Variants of a minibinder against an EthD domain-containing protein

The target was an EthD domain-containing protein from leotiomyceta.

Target sequence: MPAHVSVLYPRKAKFNMDYYLATHMPLVTKHWTQHGLKKYTVTQYDDPESPYSVGCVLEFESLEEFKKAGAAPEAKEVFADIDNFSNEKPSIVAGEVKEAKSTS

Starting binder sequence: SEVERIVEKKQKELEEKVKKGEGFGVLFMEVLQYYDSPEYEKIVSFGKKLFKEKDEKYLKILEEVEKLYKQGNLSNVFSYIFKNQ

Modelled complex:
């Protein structure tokens, strides 16, 4: 069952989007494609009332693969890199996809 | 039974992975995949035995990882694992 992982940065974060897109996400792809990472989507949330300012949804082949990938030694570099673009730690929530449909 | 079959298969897998030197963080997460299943108590008990045999410190670490996992924010789980490896 595919999994979606939401990585959510709080609105108060001083966030460097250019670094995130140009450096951090390639690092994530490099380390985690071997662990079933298939796709990611980065979103900037502009509503000032939103509790989060930036989010990334990662799609993995399975929830088990993501949870193992996040605990593996190479993930340490991915999580250590966060300090280079955010002064706040993200919230990470993950779950199994229960349905995905195109409505057009 | 189906529960007993799953437990036996997972116990053998965990033993093999420990012999191969797979990281304890990854193994902790594999055990926690069963958290809400009927297999969980037998798998977690076996995992605790394996980790305790390697180093008694892992028993307390696994207990804290379980607590953080129940809270739902995986950022805290991974941070704790890396702090204590």
């Amino acid at each position: 069952m595919p999994a979606h992982v939401s990585v959510l940065y709080p609105r108060k974060a001083k966030f460097n989007m250019d670094y995130y897109l140009a450096t951090h996400m390639p690092l994530v792809t490099k380390h985690w494609t071997q662990h079933g990472l298939k796709k990611y989507t980065v979103t900037q949330y502009d509503d000032p009332e939103s509790p989060y300012s930036v989010g990334c949804v990662l799609e993995f082949e399975s929830l088990e693969e993501f949870k193992k990938a996040g605990a593996a030694p190479e993930a340490k570099e991915v999580f250590a890199d966060i300090d280079n673009f955010s002064n706040e730690k993200p919230s990470i929530v993950a779950g199994e996809v229960k349905e995905a449909k195109s409505t057009s | 039974s189906e529960v007993e079959r799953i437990v036996e298969k997972k116990q053998k897998e965990l033993e093999e992975k420990v012999k191969k030197g797979e990281g304890f963080g990854v193994l902790f997460m594999e055990v926690l995949q069963y958290y809400d299943s009927p297999e969980y108590e037998k798998i977690v008990s076996f995992g605790k035995k394996l980790f305790k045999e390697k180093d008694e410190k892992y028993l307390k670490i696994l207990e804290e990882v379980e607590k953080l996992y129940k809270q739902g924010n995986l950022s805290n789980v991974f941070s704790y694992i890396f702090k204590n490896q």

All structures and binding outcomes described here were computed, and none was measured.

The first step changed Ser75 to Tyr in the binder's fifth helix, where the serine had touched target Ile92 and hydrogen-bonded to the backbone of target Pro90. The change greatly improved predicted affinity. Tyrosine gave up the hydrogen bond but lay against target Phe79, Lys89, Pro90 and Ile92, so its ring probably covered a largely nonpolar surface that serine was too small to fill. This variant became the parent, the best design so far and the base for further changes.

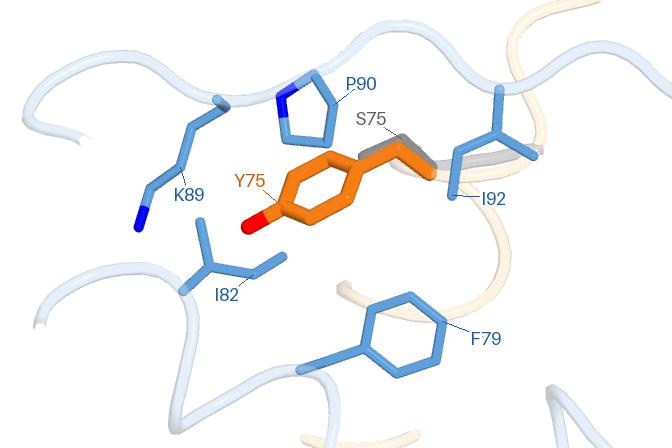
Binder Ser75 to Tyr, with the old side chain in gray, the new one in orange, and target Phe79, Ile82, Lys89, Pro90 and Ile92 in blue. These views use one predicted model apiece and draw its polar contacts as dashes; the text counts only contacts that most of the models share.

The second step changed binder Phe82 to Glu, replacing a ring in the same helix that rested on target Ala75, Lys76 and Phe79. The variant's affinity was estimated to be close to that of the parent, which was retained. Glutamate touched only target Lys76, and attraction to that positive charge may have offset the lost packing.

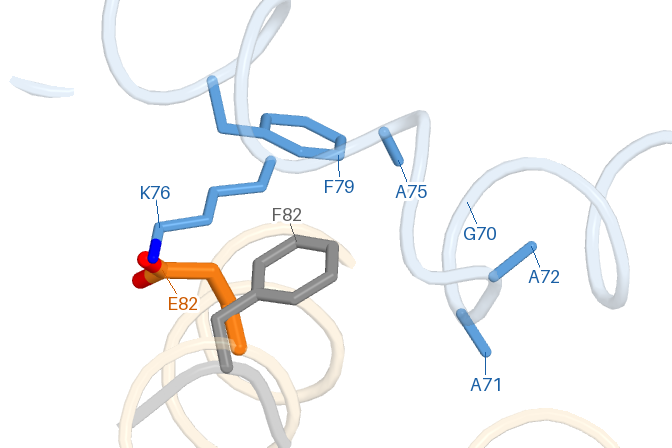
Binder Phe82 to Glu beside target Ala75, Lys76 and Phe79.

The third step changed binder Phe78 to Arg, also in the fifth helix, where the ring met target Phe66, Gly70, Ala71 and Phe79. Predicted binding fell sharply, and the parent stayed. The variant could not be placed reliably on the target, plausibly because this nonpolar patch offered nothing to compensate a buried charge.

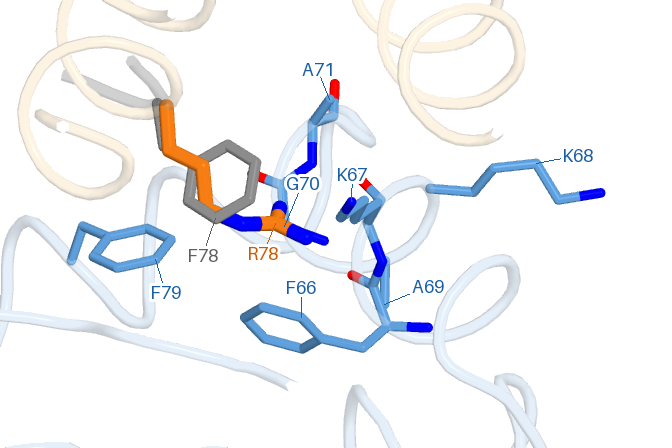
Binder Phe78 to Arg, overlaid on the parent's pose, with target Phe66, Gly70, Ala71 and Phe79.

The fourth step changed binder Phe78 to Leu at that same patch. Binding was predicted to be poorer, and the change was dropped. Leucine still reached target Gly70 and Phe79 but not Phe66 or Ala71, and other contacts shifted, with binder Leu74 now meeting target Val93 and Ala94. Nonpolar character was apparently insufficient without the breadth of the ring.

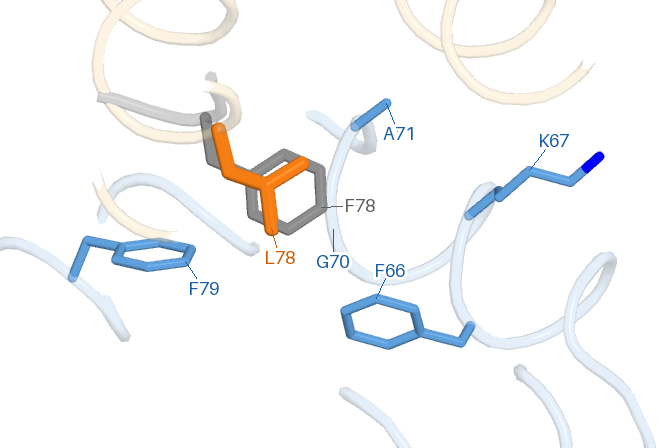
Binder Phe78 to Leu among target Phe66, Gly70, Ala71 and Phe79.

The fifth step changed Leu74 to Ile at the start of the binder's fifth helix. Leucine had leaned on target Ile92, with a hydrogen bond joining their backbones. The change was expected to weaken the complex greatly and was not kept. No dependable bound structure emerged. Isoleucine branches next to the backbone, which may have crowded this close approach of the two chains.

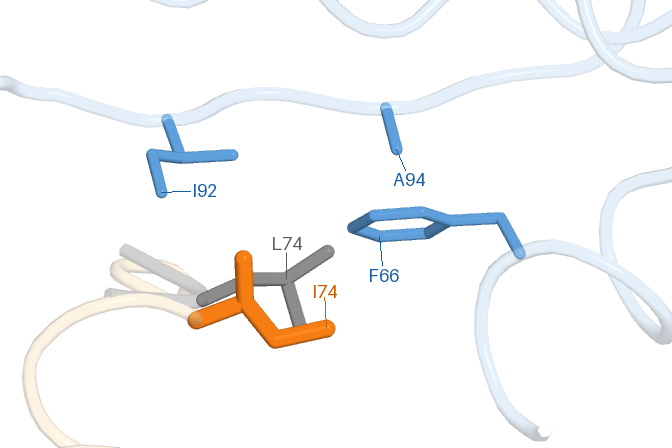
Binder Leu74 to Ile near target Phe66, Ile92 and Ala94.

The sixth step combined binder Met29 to Trp and Leu74 to Tyr. The methionine, in the second helix, had touched target Lys67, and the leucine target Ile92. The modelled association deteriorated, so the parent remained. Tryptophan added a hydrogen bond to the backbone of target Lys67, while tyrosine kept the leucine's contacts and reached target Phe66, Lys67, Val93 and Ala94. Binder Val26, however, left target Lys68 and Ala72, suggesting that one or both bulky residues displaced the second helix.

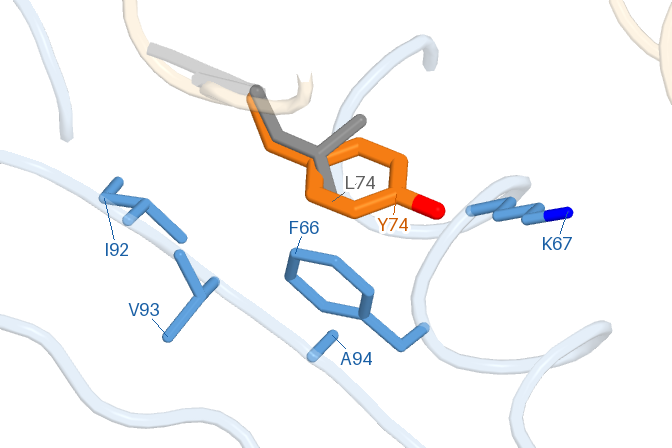
Binder Leu74 to Tyr with target Phe66, Lys67, Ile92, Val93 and Ala94.

The seventh step changed binder Tyr69 to Trp and Phe78 to Trp. The tyrosine, in the fourth helix, had hydrogen-bonded to target Lys67, and the phenylalanine had covered the patch between target Phe66 and Phe79. The pair severely weakened predicted affinity and was discarded. Its placement on the target was uncertain. An overfilled patch or a lost hydrogen bond could each have been responsible.

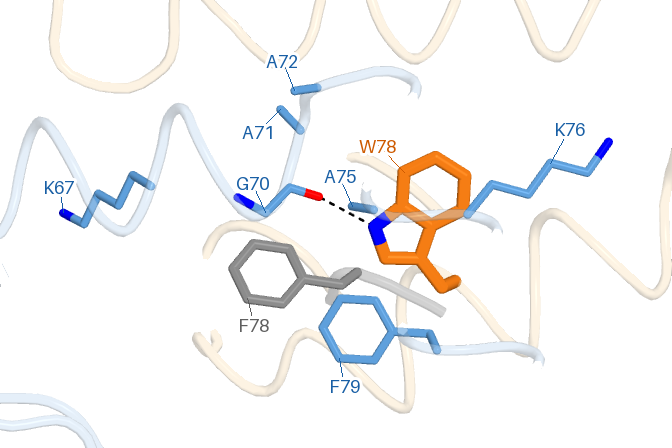
Binder Phe78 to Trp beside target Lys67, Gly70, Ala71 and Phe79.

The eighth step changed binder Gln33 to Asn and Phe82 to His. The glutamine, in the second helix, had touched target Glu64, and the phenylalanine target Ala75, Lys76 and Phe79. Affinity was estimated to be higher than the parent's, and this variant became the new parent. Asparagine hydrogen-bonded to target Lys67. Histidine preserved the old ring's contacts, added target Ala71 and hydrogen-bonded to the backbone of target Gly70. These gains may have outweighed a lost salt bridge between binder Glu30 and target Lys68, although neither change could be credited alone.

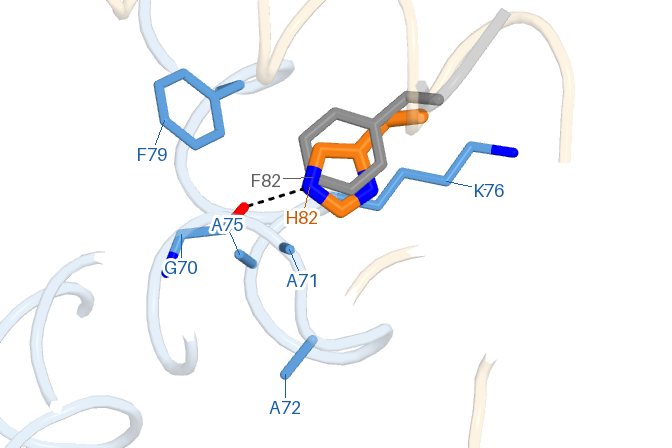
Binder Phe82 to His with target Gly70, Ala71, Ala75, Lys76 and Phe79.

The ninth step changed binder Met29 to Phe and Asn33 to Tyr, replacing two residues that contacted target Lys67. Computed binding dropped steeply, and neither change was kept. Phenylalanine still lay against that lysine, but tyrosine found no lasting partner, and binder Val26 lost target Ala71 and Ala72. The missing asparagine hydrogen bond and a poorer seating of the second helix were both possible causes.

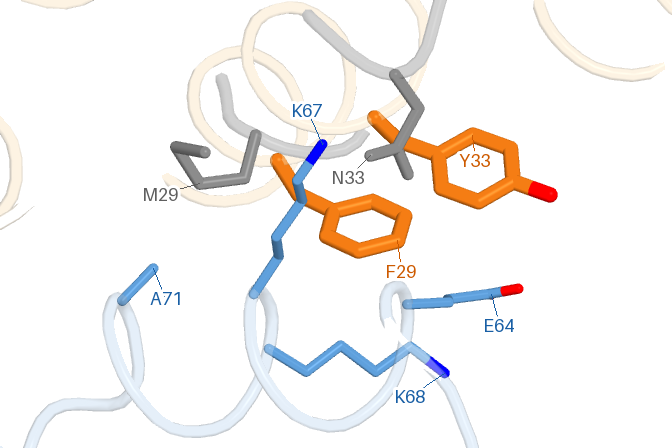
Binder Met29 to Phe and Asn33 to Tyr facing target Glu64, Lys67, Lys68 and Ala71.

The tenth step changed binder Ile81 to Glu, at a fifth-helix position that only grazed target Ala71. Binding was predicted to be poorer, leaving the parent in place. Glutamate made the same marginal contact, so the contacts did not explain the result.

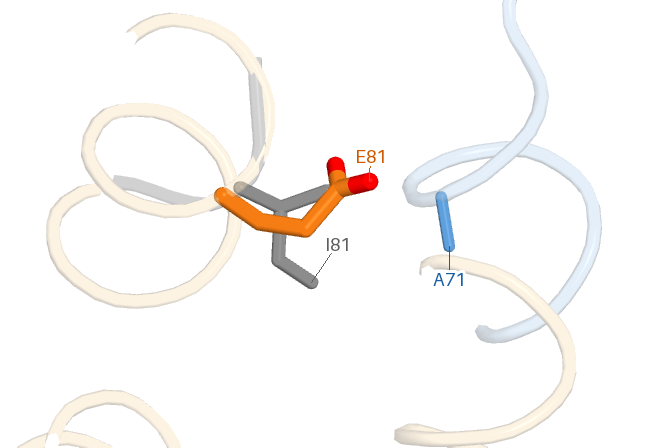
Binder Ile81 to Glu near target Ala71.

The eleventh step changed Val26 to Lys and Met29 to Val in the binder's second helix. The original valine had rested on target Lys68, Ala71 and Ala72, and the methionine on target Lys67. The pair was expected to weaken the complex greatly and was set aside. The new lysine merely brushed target Ala71 and Pro73, while the new valine touched target Lys67 and Ala71. Lost packing and a positive charge near the target's lysines may both have contributed.

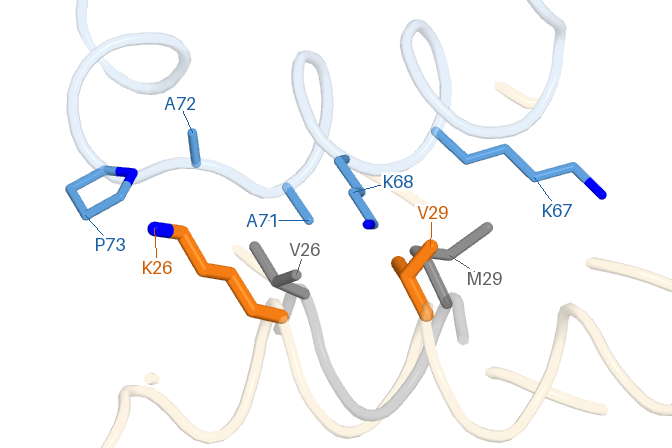
Binder Val26 to Lys and Met29 to Val with target Lys67, Lys68, Ala71, Ala72 and Pro73.

The twelfth step changed binder Leu74 to Glu at the contact with target Ile92. The modelled association worsened, and leucine was retained. Glutamate preserved both the packing and the backbone hydrogen bond, so the cost may have come from holding a charge against a nonpolar surface.

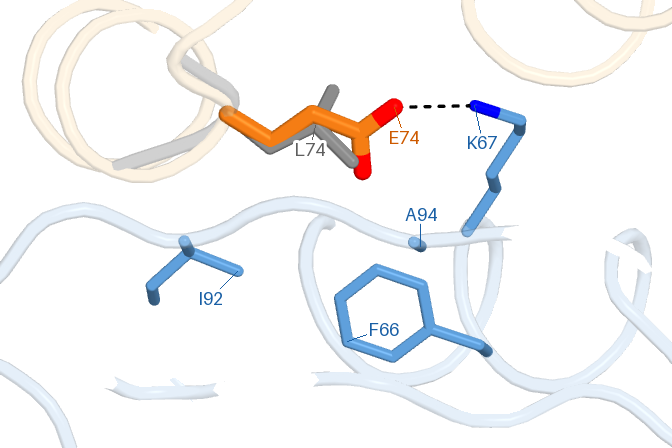
Binder Leu74 to Glu beside target Phe66, Lys67, Ile92 and Ala94.

The thirteenth step changed binder Leu14 to Ile and Met29 to Ile. The leucine, in the first helix, had no persistent target contact, whereas the methionine touched target Lys67. The changes lowered predicted affinity and were not carried forward. Binder Ile14 stayed off the target, binder Ile29 met target Lys67 and Ala71, and the salt bridge from binder Glu30 to target Lys68 returned. These contacts did not account for the decline.

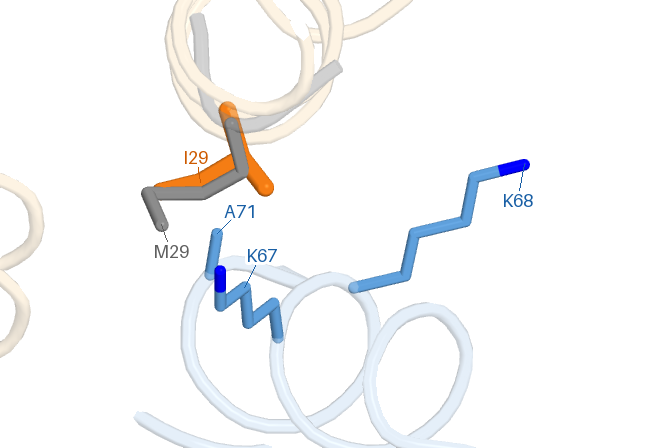
Binder Met29 to Ile near target Lys67, Lys68 and Ala71.

The fourteenth step changed Asn73 to Ser in the loop before the binder's fifth helix. Asparagine had touched target Ser91 and hydrogen-bonded to the backbone of target Ile92. Predicted binding was down by a wide margin, and the parent stood. Serine made no stable contact, binder Leu74 lost its backbone bond to target Ile92, and binder Tyr75 lost a contact it had in the parent with target Ile82. The asparagine therefore seemed to hold this whole segment against the target's strand.

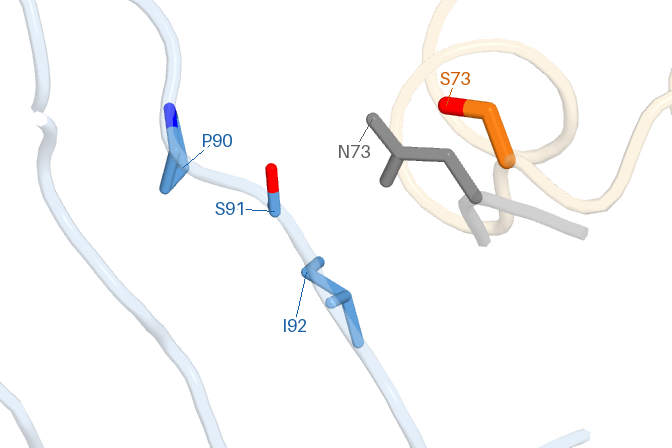
Binder Asn73 to Ser alongside target Pro90, Ser91 and Ile92.

The fifteenth step changed binder Tyr69 to Phe and Leu74 to Val, residues that had contacted target Lys67 and Ile92, respectively. Binding was predicted to be far poorer, and both changes were dropped. Lacking the hydroxyl, phenylalanine lost the hydrogen bond to the lysine. Valine touched target Phe66 and Ile92, but neither it nor binder Asn73 bonded to the latter's backbone. This fitted a penalty for branching near the backbone at binder position 74, though the two effects were not separated.

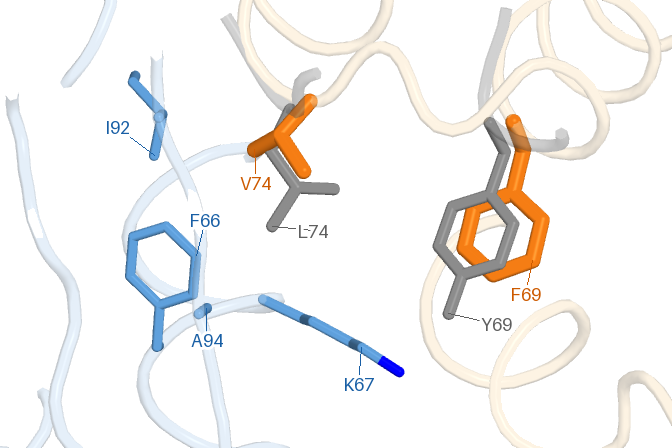
Binder Tyr69 to Phe and Leu74 to Val with target Phe66, Lys67, Ile92 and Ala94.

The sixteenth step changed binder Asn33 to His and Tyr75 to Leu. The asparagine had hydrogen-bonded to target Lys67, and the tyrosine had covered target Phe79, Ile82, Lys89, Pro90 and Ile92. A much weaker complex was expected, so the parent was kept. Histidine touched target Glu64 without the former bond, and leucine fell short of target Ile82. Target Glu64 also gained a salt bridge to binder Lys10 but came near the like charge of binder Glu30. Either change could have driven the decline.

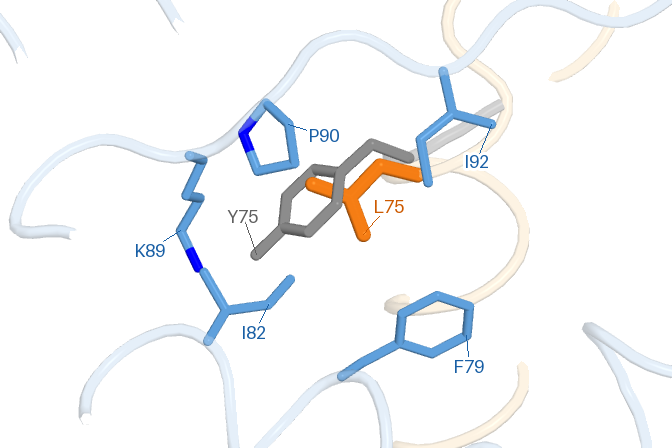
Binder Tyr75 to Leu among target Phe79, Ile82, Lys89, Pro90 and Ile92.

The seventeenth step changed binder Asn73 to Leu and His82 to Tyr, replacing residues that hydrogen-bonded to the target backbone at Ile92 and Gly70, respectively. The modelled association deteriorated severely, and the pair was discarded. Both bonds vanished, leucine did not engage the target, and tyrosine reached only target Lys76 and Phe79. Binder Leu74 again lost its backbone bond, suggesting that removal of the asparagine was at least part of the cause.

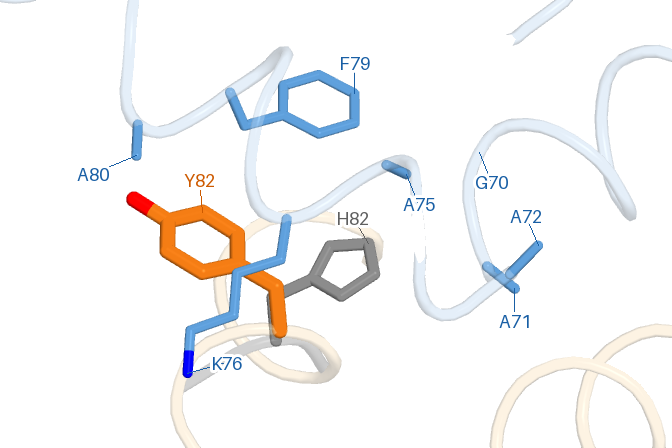
Binder His82 to Tyr beside target Gly70, Ala71, Lys76 and Phe79.

The eighteenth step changed binder Phe78 to His, where the ring now lay against target Phe66, Lys67, Gly70, Ala71 and Phe79. The change greatly reduced predicted affinity and was not adopted. Histidine kept all those neighbours and even hydrogen-bonded to the backbone of target Lys67. Contacts alone did not explain the loss, but burying a polar ring may have cost more than the bond returned.

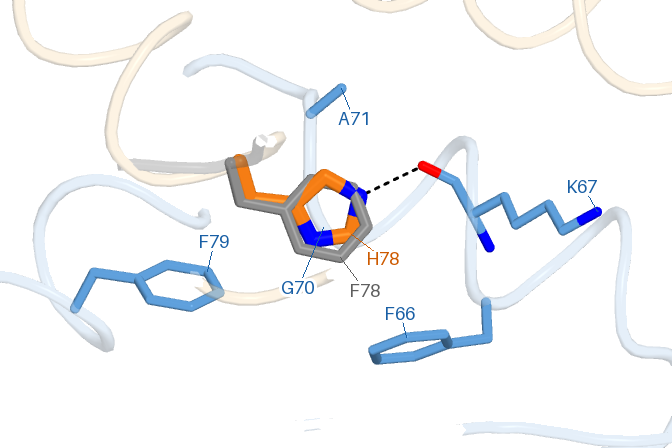
Binder Phe78 to His with target Phe66, Lys67, Gly70, Ala71 and Phe79.

The nineteenth step changed binder Gly23 to Pro, in a loop, and Leu62 to Phe, in the fourth helix. Neither original residue had touched the target consistently. Affinity was estimated to be higher than the parent's, and both changes were kept. Proline rested on target Pro73, while phenylalanine remained off the interface. Binder Asn33 and Tyr69 gained packing against target Glu64 and Lys67, respectively, and binder Val26 left target Ala71. The new contacts, a stiffer loop or altered packing within the binder might have helped, but neither change was tested alone.

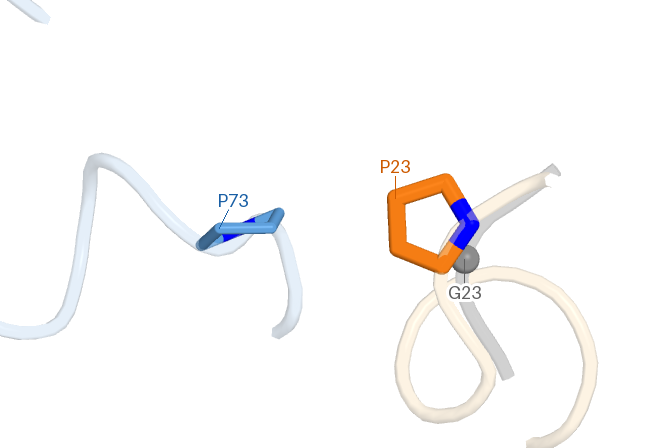
Binder Gly23 to Pro near target Pro73.

This variant was the best overall, with a confidently modelled interface and far better predicted binding than the starting design. It carried Gly23 to Pro, Gln33 to Asn, Leu62 to Phe, Ser75 to Tyr and Phe82 to His.

Final binder sequence: SEVERIVEKKQKELEEKVKKGEPFGVLFMEVLNYYDSPEYEKIVSFGKKLFKEKDEKYLKIFEEVEKLYKQGNLYNVFSYIHKNQ

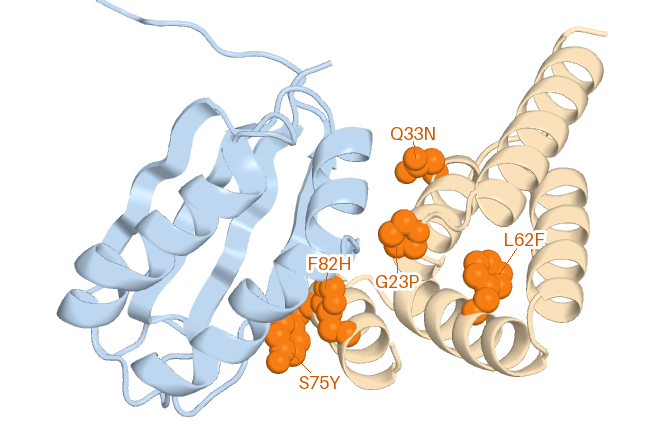
The final complex, with the target in pale blue, the binder in pale orange and side chains that differ from the start as orange spheres.

Overall, the predictions favored an interface carried by the binder's fifth helix and the preceding loop. Binder position 78 preferred phenylalanine on the nonpolar patch around target Phe66 and Phe79, and binder position 75 preferred a broad tyrosine ring over target Pro90 and Ile92. Binder Asn73 and Leu74 supplied the hydrogen bonds to the backbone of target Ile92. Binder position 82 was more tolerant, accepting glutamate and, in a favorable pair, histidine. Around this core, the preferred design set binder Met29 and Tyr69 against target Lys67, with compact residues at binder positions 23, 26 and 33.

The predictions disfavored charged, polar or smaller residues at binder position 78, charge or branching near the backbone at 74, glutamate at 81, and loss of the asparagine at 73. Every variant that replaced binder Val26, Met29 or Tyr69 also fared worse, although always alongside another change. Extra contacts alone did not ensure better predicted binding, which appeared to depend on side chains matching the shape and polarity of the surface beneath them.